Substitutions in a minibinder against Naegleria eIF5A

The target is eukaryotic translation initiation factor 5A (eIF5A) from Naegleria.

Target sequence: MSQTHPVQVGTLKKGSYVVVQGRACKIDDYSTSKPGKHGSAKMHIVGVDIFTGKKYEAIAPTSANMDCPFVVKKEYPLMDVSDDGYLTLLTETGDERCDIQVQNSELLNRIKSSFGEDQDVKIITISAMGQEQVMDMKIE

Starting binder sequence: GFEDLSPGEQERERQRRIADLKKLLRVAAALIRRIENAPDRNSPPNRGLLAILRHFYALQEAKLKALQ

Here is the predicted structure of the unmutated complex.
């Protein structure tokens, strides 16, 4: 499965995903400049790396293509959380996975607190371009 | 919160939670049975996983009963 697909720049908008400087980004802001009546329009994009939160910028003609990542968001029932932050999750195919560790300490503390109170915790992951992270939790 | 929902919204949310729990219990039960039937079901990793799964199942079952 390819990690990206090409999209015409002029169709991108706030909230679109795009690769900026090799990073899977979500467009935070953009502007379009019109160089006279004969020039091609240019789009100035500010993207936020979906994993790190850092901003990256790109400028491209609206008629050009840019690579856009396939972004997959999944929810998993939480079955266990270890002291060092490894999760035991129930997958949609009916399997368990134990291979993912929470990187954000504040999120880990929220997960442990809610789980310790026997709440129905769902774990939210985001995957793109060969990376996966636990990004959020919710209680249902 | 749930308390702020109308009675009709509350009933729809309750039925949604019931449906989700029933699906979750079916999936968890199938996983438990698969491990129980494995030749290595008594290995330390699988014993630990079964304990986790059985506890999880019991909690979800109690929550389902409370909603019904």
């Amino acid at each position: 499965m390819s990690q990206t697909h090409p999209v015409q720049v002029g169709t991108l908008k706030k909230g679109s995903y795009v690769v900026v400087q090799g990073r899977a980004c979500k467009i935070d802001d953009y502007s379009t400049s019109k160089p006279g009546k004969h020039g091609s329009a240019k789009m100035h994009i500010v993207g936020v790396d979906i994993f790190t939160g850092k901003k990256y910028e790109a400028i491209a003609p609206t008629s050009a293509n840019m690579d856009c990542p396939f972004v997959v968001k999944k929810e998993y029932p939480l079955m266990d959380v270890s002291d060092d932050g490894y999760l035991t999750l129930l997958t949609e195919t009916g399997d368990e996975r134990c291979d993912i560790q929470v990187q954000n300490s504040e999120l880990l503390n929220r997960i442990k607190s809610s789980f310790g109170e026997d709440q129905d915790v769902k774990i939210i992951t985001i995957s793109a371009m060969g990376q996966e992270q636990v990004m959020d939790m919710k209680i249902e | 919160g749930f308390e702020d929902l109308s009675p009709g919204e509350q009933e729809r949310e309750r039925q949604r939670r019931i449906a989700d729990l029933k699906k979750l219990l079916r999936v968890a039960a199938a996983l438990i049975r698969r491990i129980e039937n494995a030749p290595d079901r008594n290995s330390p990793p699988n014993r630990g996983l079964l304990a986790i799964l059985r506890h999880f199942y019991a909690l979800q079952e109690a929550k389902l009963k409370a909603l019904q």

All structures and binding changes described here are computed predictions, not measurements.

1. For K23→V, in binder helix 1, the predicted change in binding is a large decrease. K23 has no steady contact with the target, yet the mutant cannot be placed on it with confidence. The contacts do not explain the loss, and the starting design remains the current lead.

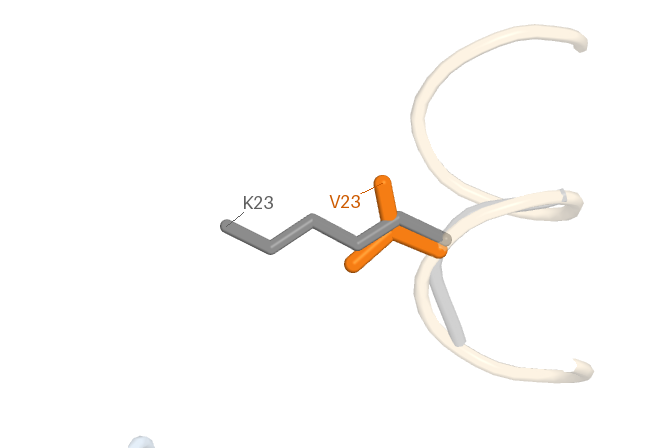
K23→V laid onto the earlier pose, with the old side chain gray and the new one orange; target residues, blue in the close-ups, are too distant to appear. Only one of the repeated predictions is pictured each time, with dashes for its possible hydrogen bonds; the text follows the consensus of the predictions, so the two can differ.

2. With Q60→E in helix 2, the binder is expected to bind far worse. Q60 only grazes target D120, and the mutant has no reliable bound position. Glutamate keeps roughly the shape of glutamine but adds a negative charge, which the nearby aspartate may repel.

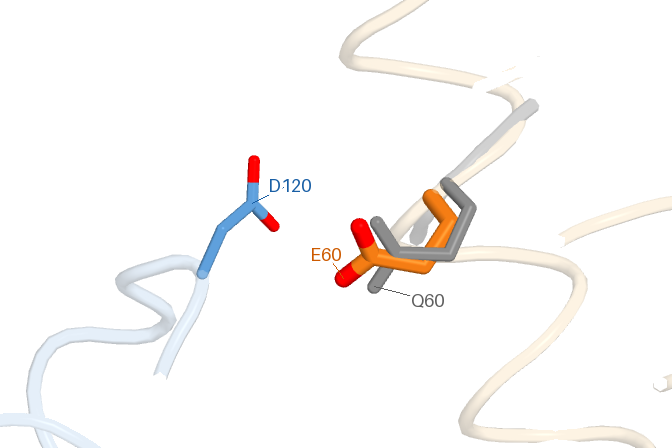
Q60→E laid onto the earlier pose, beside target D120.

3. L31→H, in helix 1, is modelled as a severe impairment. L31 lightly touches target L90, G94, D95 and E96, whereas the histidine mutant finds no convincing fit. A polar ring is probably a poor replacement for an aliphatic side chain beside target L90.

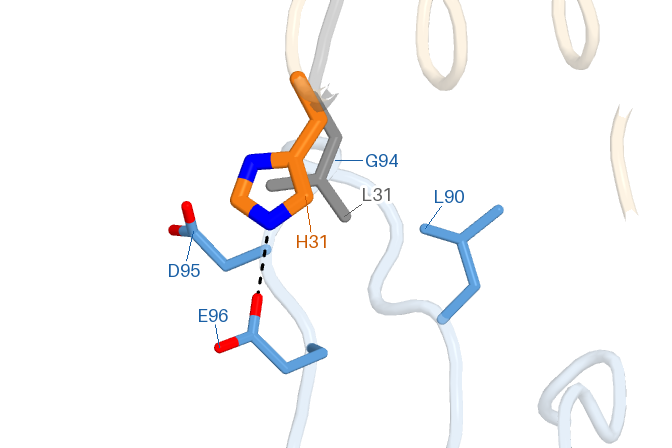
L31→H with target L90, G94, D95 and E96.

4. The prediction is that P45→R, in helix 2, strengthens the interface. Neither residue touches the target consistently, so direct contacts do not explain the gain. An added positive charge may suit this acidic face of the target, or removing proline may alter the helix. The mutant becomes the current lead, and R45 is carried forward.

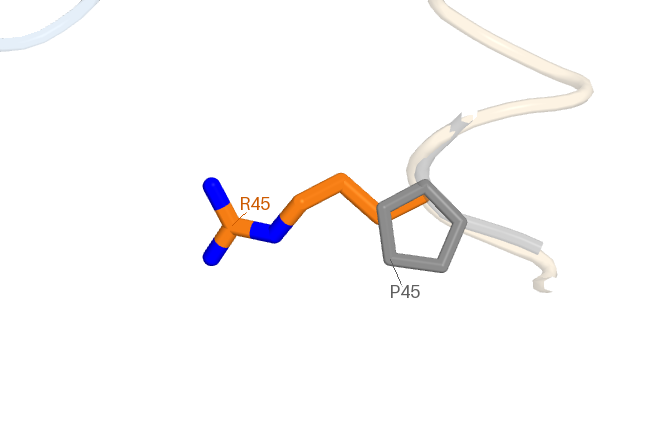
P45→R, with no target residue near enough to be drawn.

5. F56→R, in helix 2, is computed to reduce affinity sharply. F56 rests against target P77 and M79, and with arginine the binder's placement becomes uncertain. These two nonpolar residues probably accommodate an aromatic ring much better than a charged group.

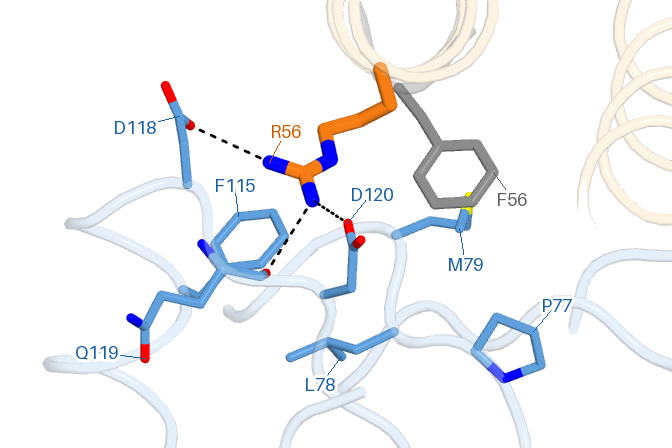
F56→R with nearby target residues, including P77, M79, F115 and D120.

6. For L24→Y, in helix 1, the predicted change in binding is a decrease. L24 contacts target P77, and tyrosine also reaches L90 and K122. Elsewhere, binder F56 gains contact with target L90, but binder R34 loses its hydrogen bond to the backbone of target G94, and binder D20 approaches the like charge of target E140. The larger ring may shift the binder enough to cost more than the new packing returns.

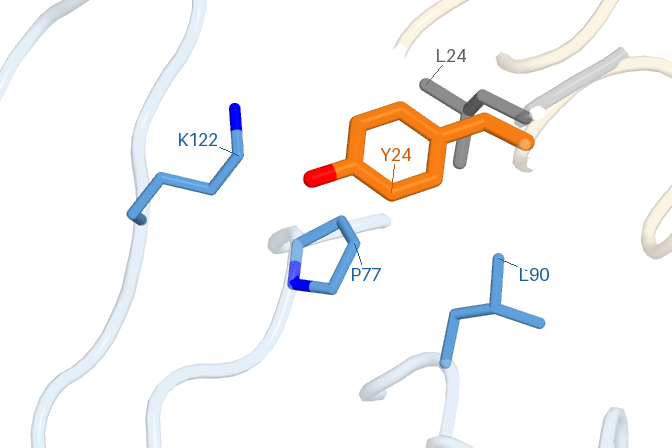
L24→Y with target P77, L90 and K122.

7. With K23→V, now made alongside R45, the binder is again expected to bind far worse. K23 still lacks a steady partner, and the valine mutant again has no dependable placement. The contacts offer no explanation, though lost positive charge or valine's low helix propensity could contribute.

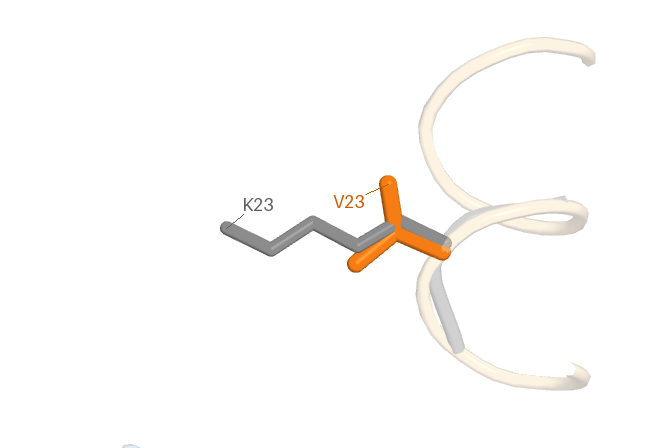
K23→V laid onto the earlier pose, with no target residue within drawing distance.

8. L49→F, in helix 2, is modelled as a major impairment. L49 lies against target E96, and phenylalanine keeps that contact while adding target M79 and T88. The extra contacts do not account for the decline, but the rigid ring may be too bulky to sit comfortably here.

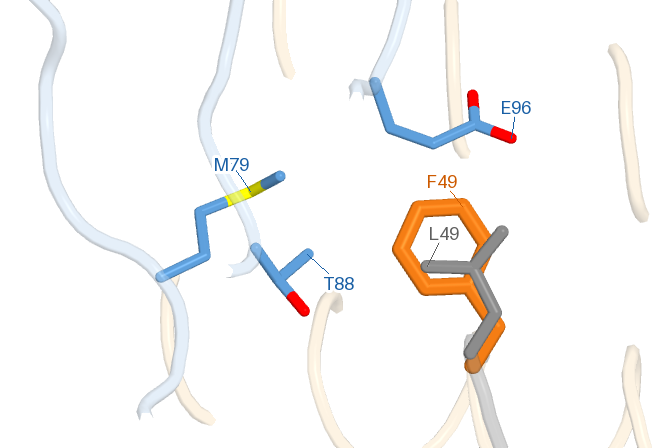
L49→F with target M79, T88 and E96.

9. The prediction is that K63→Q, in helix 2, greatly weakens the interface. K63 lies against target D120 and forms a salt bridge with it, while the mutant yields no trustworthy complex. Glutamine is polar but neutral, which suggests that the charge matters.

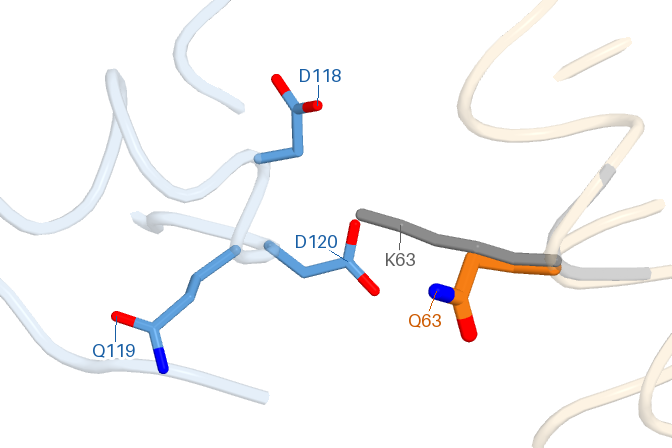
K63→Q laid onto the earlier pose, with target D118, Q119 and D120.

10. L31→F is computed to lower affinity steeply. In the current lead, this helix 1 leucine nestles against target D95 and E96, but phenylalanine leaves the binding mode unresolved. Since both histidine and phenylalanine fare badly, the site probably selects for leucine's shape, and hydrophobicity alone is not enough.

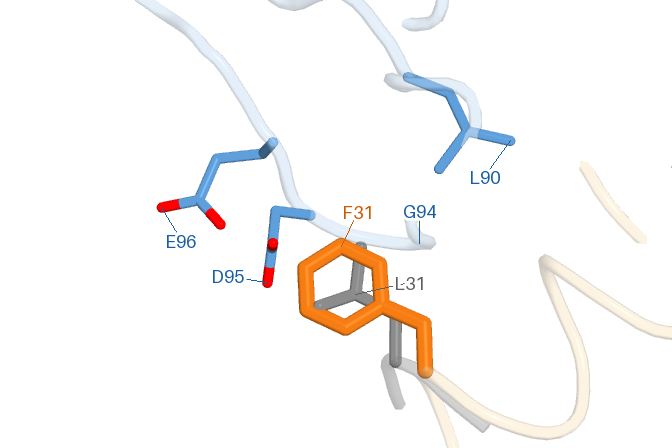
L31→F with target L90, G94, D95 and E96.

11. For L49→V, the predicted change in binding is negligible. Valine preserves leucine's contact with target E96. Set beside the phenylalanine mutant, this suggests that the position tolerates a smaller side chain more readily than a larger one. The current lead keeps L49.

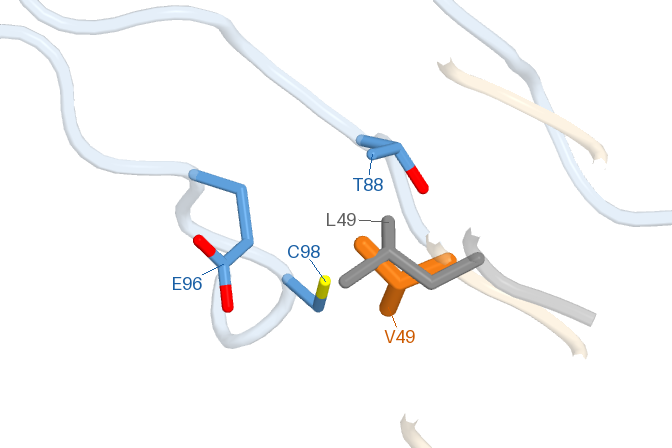
L49→V with target T88, E96 and C98.

12. With I52→L in helix 2, the binder is expected to bind much more weakly. Isoleucine touches target M79 and D80, whereas leucine touches only D80. The two are isomers, so the likely cause is that moving the branch point gives up hydrophobic contact with the methionine.

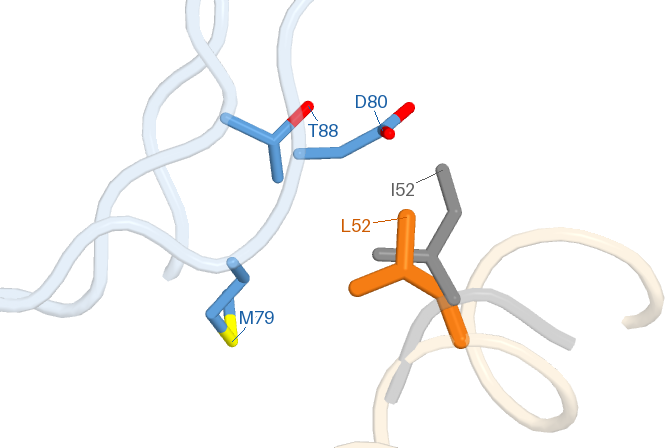
I52→L with target M79, D80 and T88.

13. R34→Q, in helix 1, is modelled as an impairment. R34 donates a hydrogen bond to the backbone of target G94 and forms a salt bridge with target D95. Glutamine makes no lasting contact, presumably because it lacks the reach and charge to hold this loop.

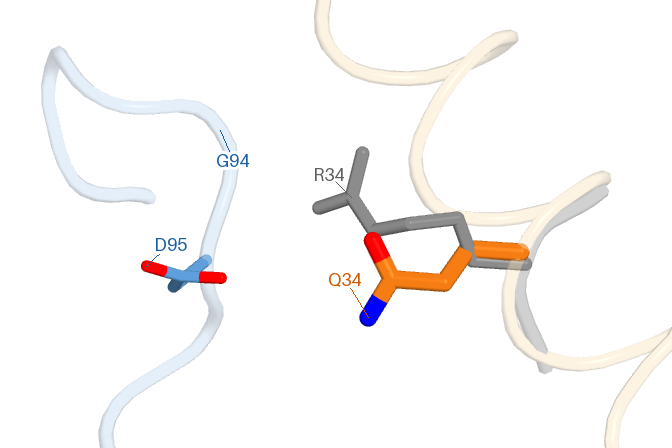
R34→Q with target G94 and D95.

14. The prediction is that F56→I weakens the interface severely. Phenylalanine covers target P77 and M79, while the isoleucine mutant cannot be positioned reliably. Isoleucine is hydrophobic and still fares badly, as arginine does, so the patch appears to need the ring's broad, flat surface.

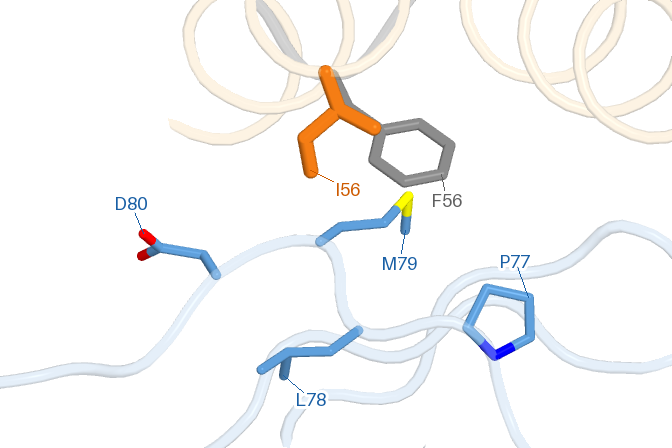
F56→I laid onto the earlier pose, with target P77, L78, M79 and D80.

15. L59→Y, in helix 2, is computed to leave affinity about the same. L59 only brushes target D118. Tyrosine lies against target D118 and D120 and hydrogen-bonds to their backbones, while binder Q60 gains a hydrogen bond to D120. These bonds may merely replace bonds to water. The current lead keeps L59.

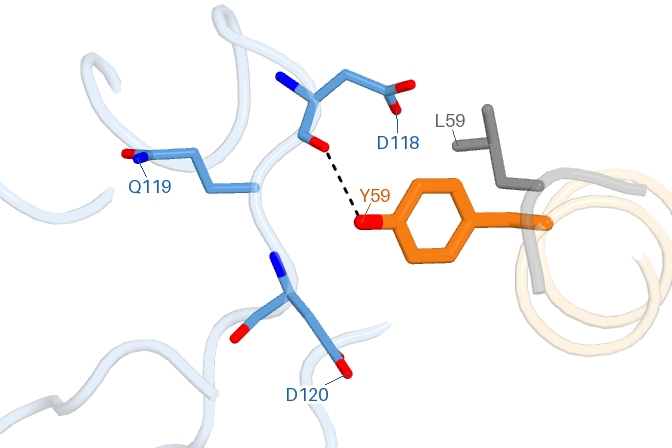
L59→Y with target D118, Q119 and D120.

16. For R34→L, the predicted change in binding is a large decrease. Leucine can reproduce neither arginine's hydrogen bond to target G94 nor its salt bridge with D95, and no credible bound arrangement emerges. The loss exceeds that with glutamine, perhaps because a nonpolar group is even less suited to this acidic loop.

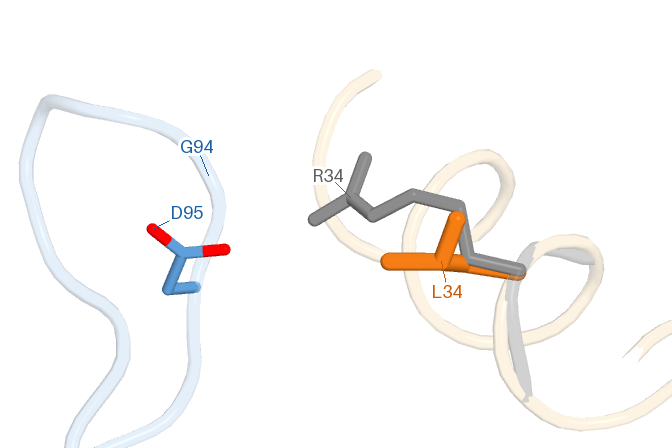
R34→L laid onto the earlier pose, with target G94 and D95.

17. With I52→R, the binder is expected to bind better. Arginine gives up isoleucine's contact with target M79 but stays against D80, forms a salt bridge with it and reaches F115. These gains plausibly offset the lost methionine contact, for which leucine offers no replacement. Elsewhere, binder K23 gains a salt bridge with target E92, binder V27 meets that same glutamate, and binder L31 meets target L90. Binder K63 loses its packing against target D120 but keeps the salt bridge. The mutant becomes the current lead.

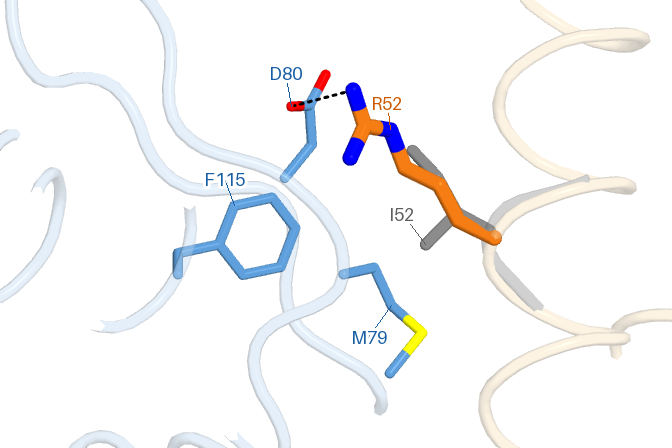
I52→R, with the old binder laid onto the new pose, beside target M79, D80 and F115.

The best design overall is P45→R/I52→R. It is predicted to bind far better than the starting design, and its interface is modelled with confidence. In this complex, binder R45 also forms a salt bridge with target E96.

Final binder sequence: GFEDLSPGEQERERQRRIADLKKLLRVAAALIRRIENAPDRNSPRNRGLLARLRHFYALQEAKLKALQ

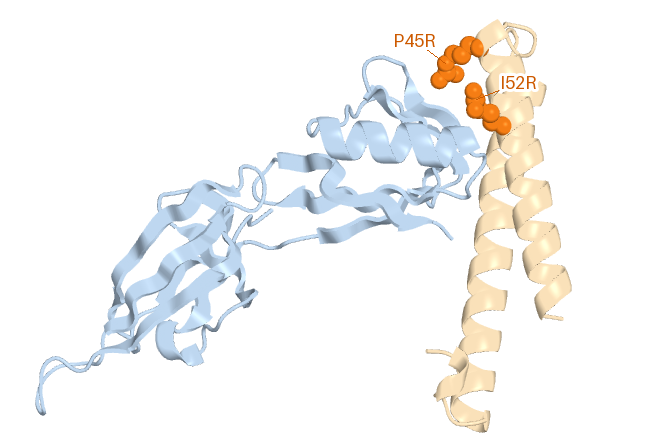
The final complex, with the target pale blue, the binder pale orange and the side chains of P45→R/I52→R shown as orange spheres.

The predictions favor a closely fitted hydrophobic center over target P77, M79 and L90. Binder F56 touches all three and appears to need its aromatic ring. Binder L49 and L53 lie against target M79, and binder V27 and L31 against target L90. Leucine is preferred at position 31, while either leucine or valine serves at 49.

Around that center, they favor long, positively charged side chains facing the target's acidic residues: binder K23, R34, R45, R52 and K63 pair with target E92, D95, E96, D80 and D120, respectively. Binder H55 and Q60 add hydrogen bonds to target D118 and D120, although further bonds from tyrosine at position 59 bring no predicted gain. The changes to avoid are removing the positive charge at binder position 23, 34 or 63, placing an acid at 60, introducing rings at 24, 31 or 49, using leucine at 52, and giving up the ring at 56.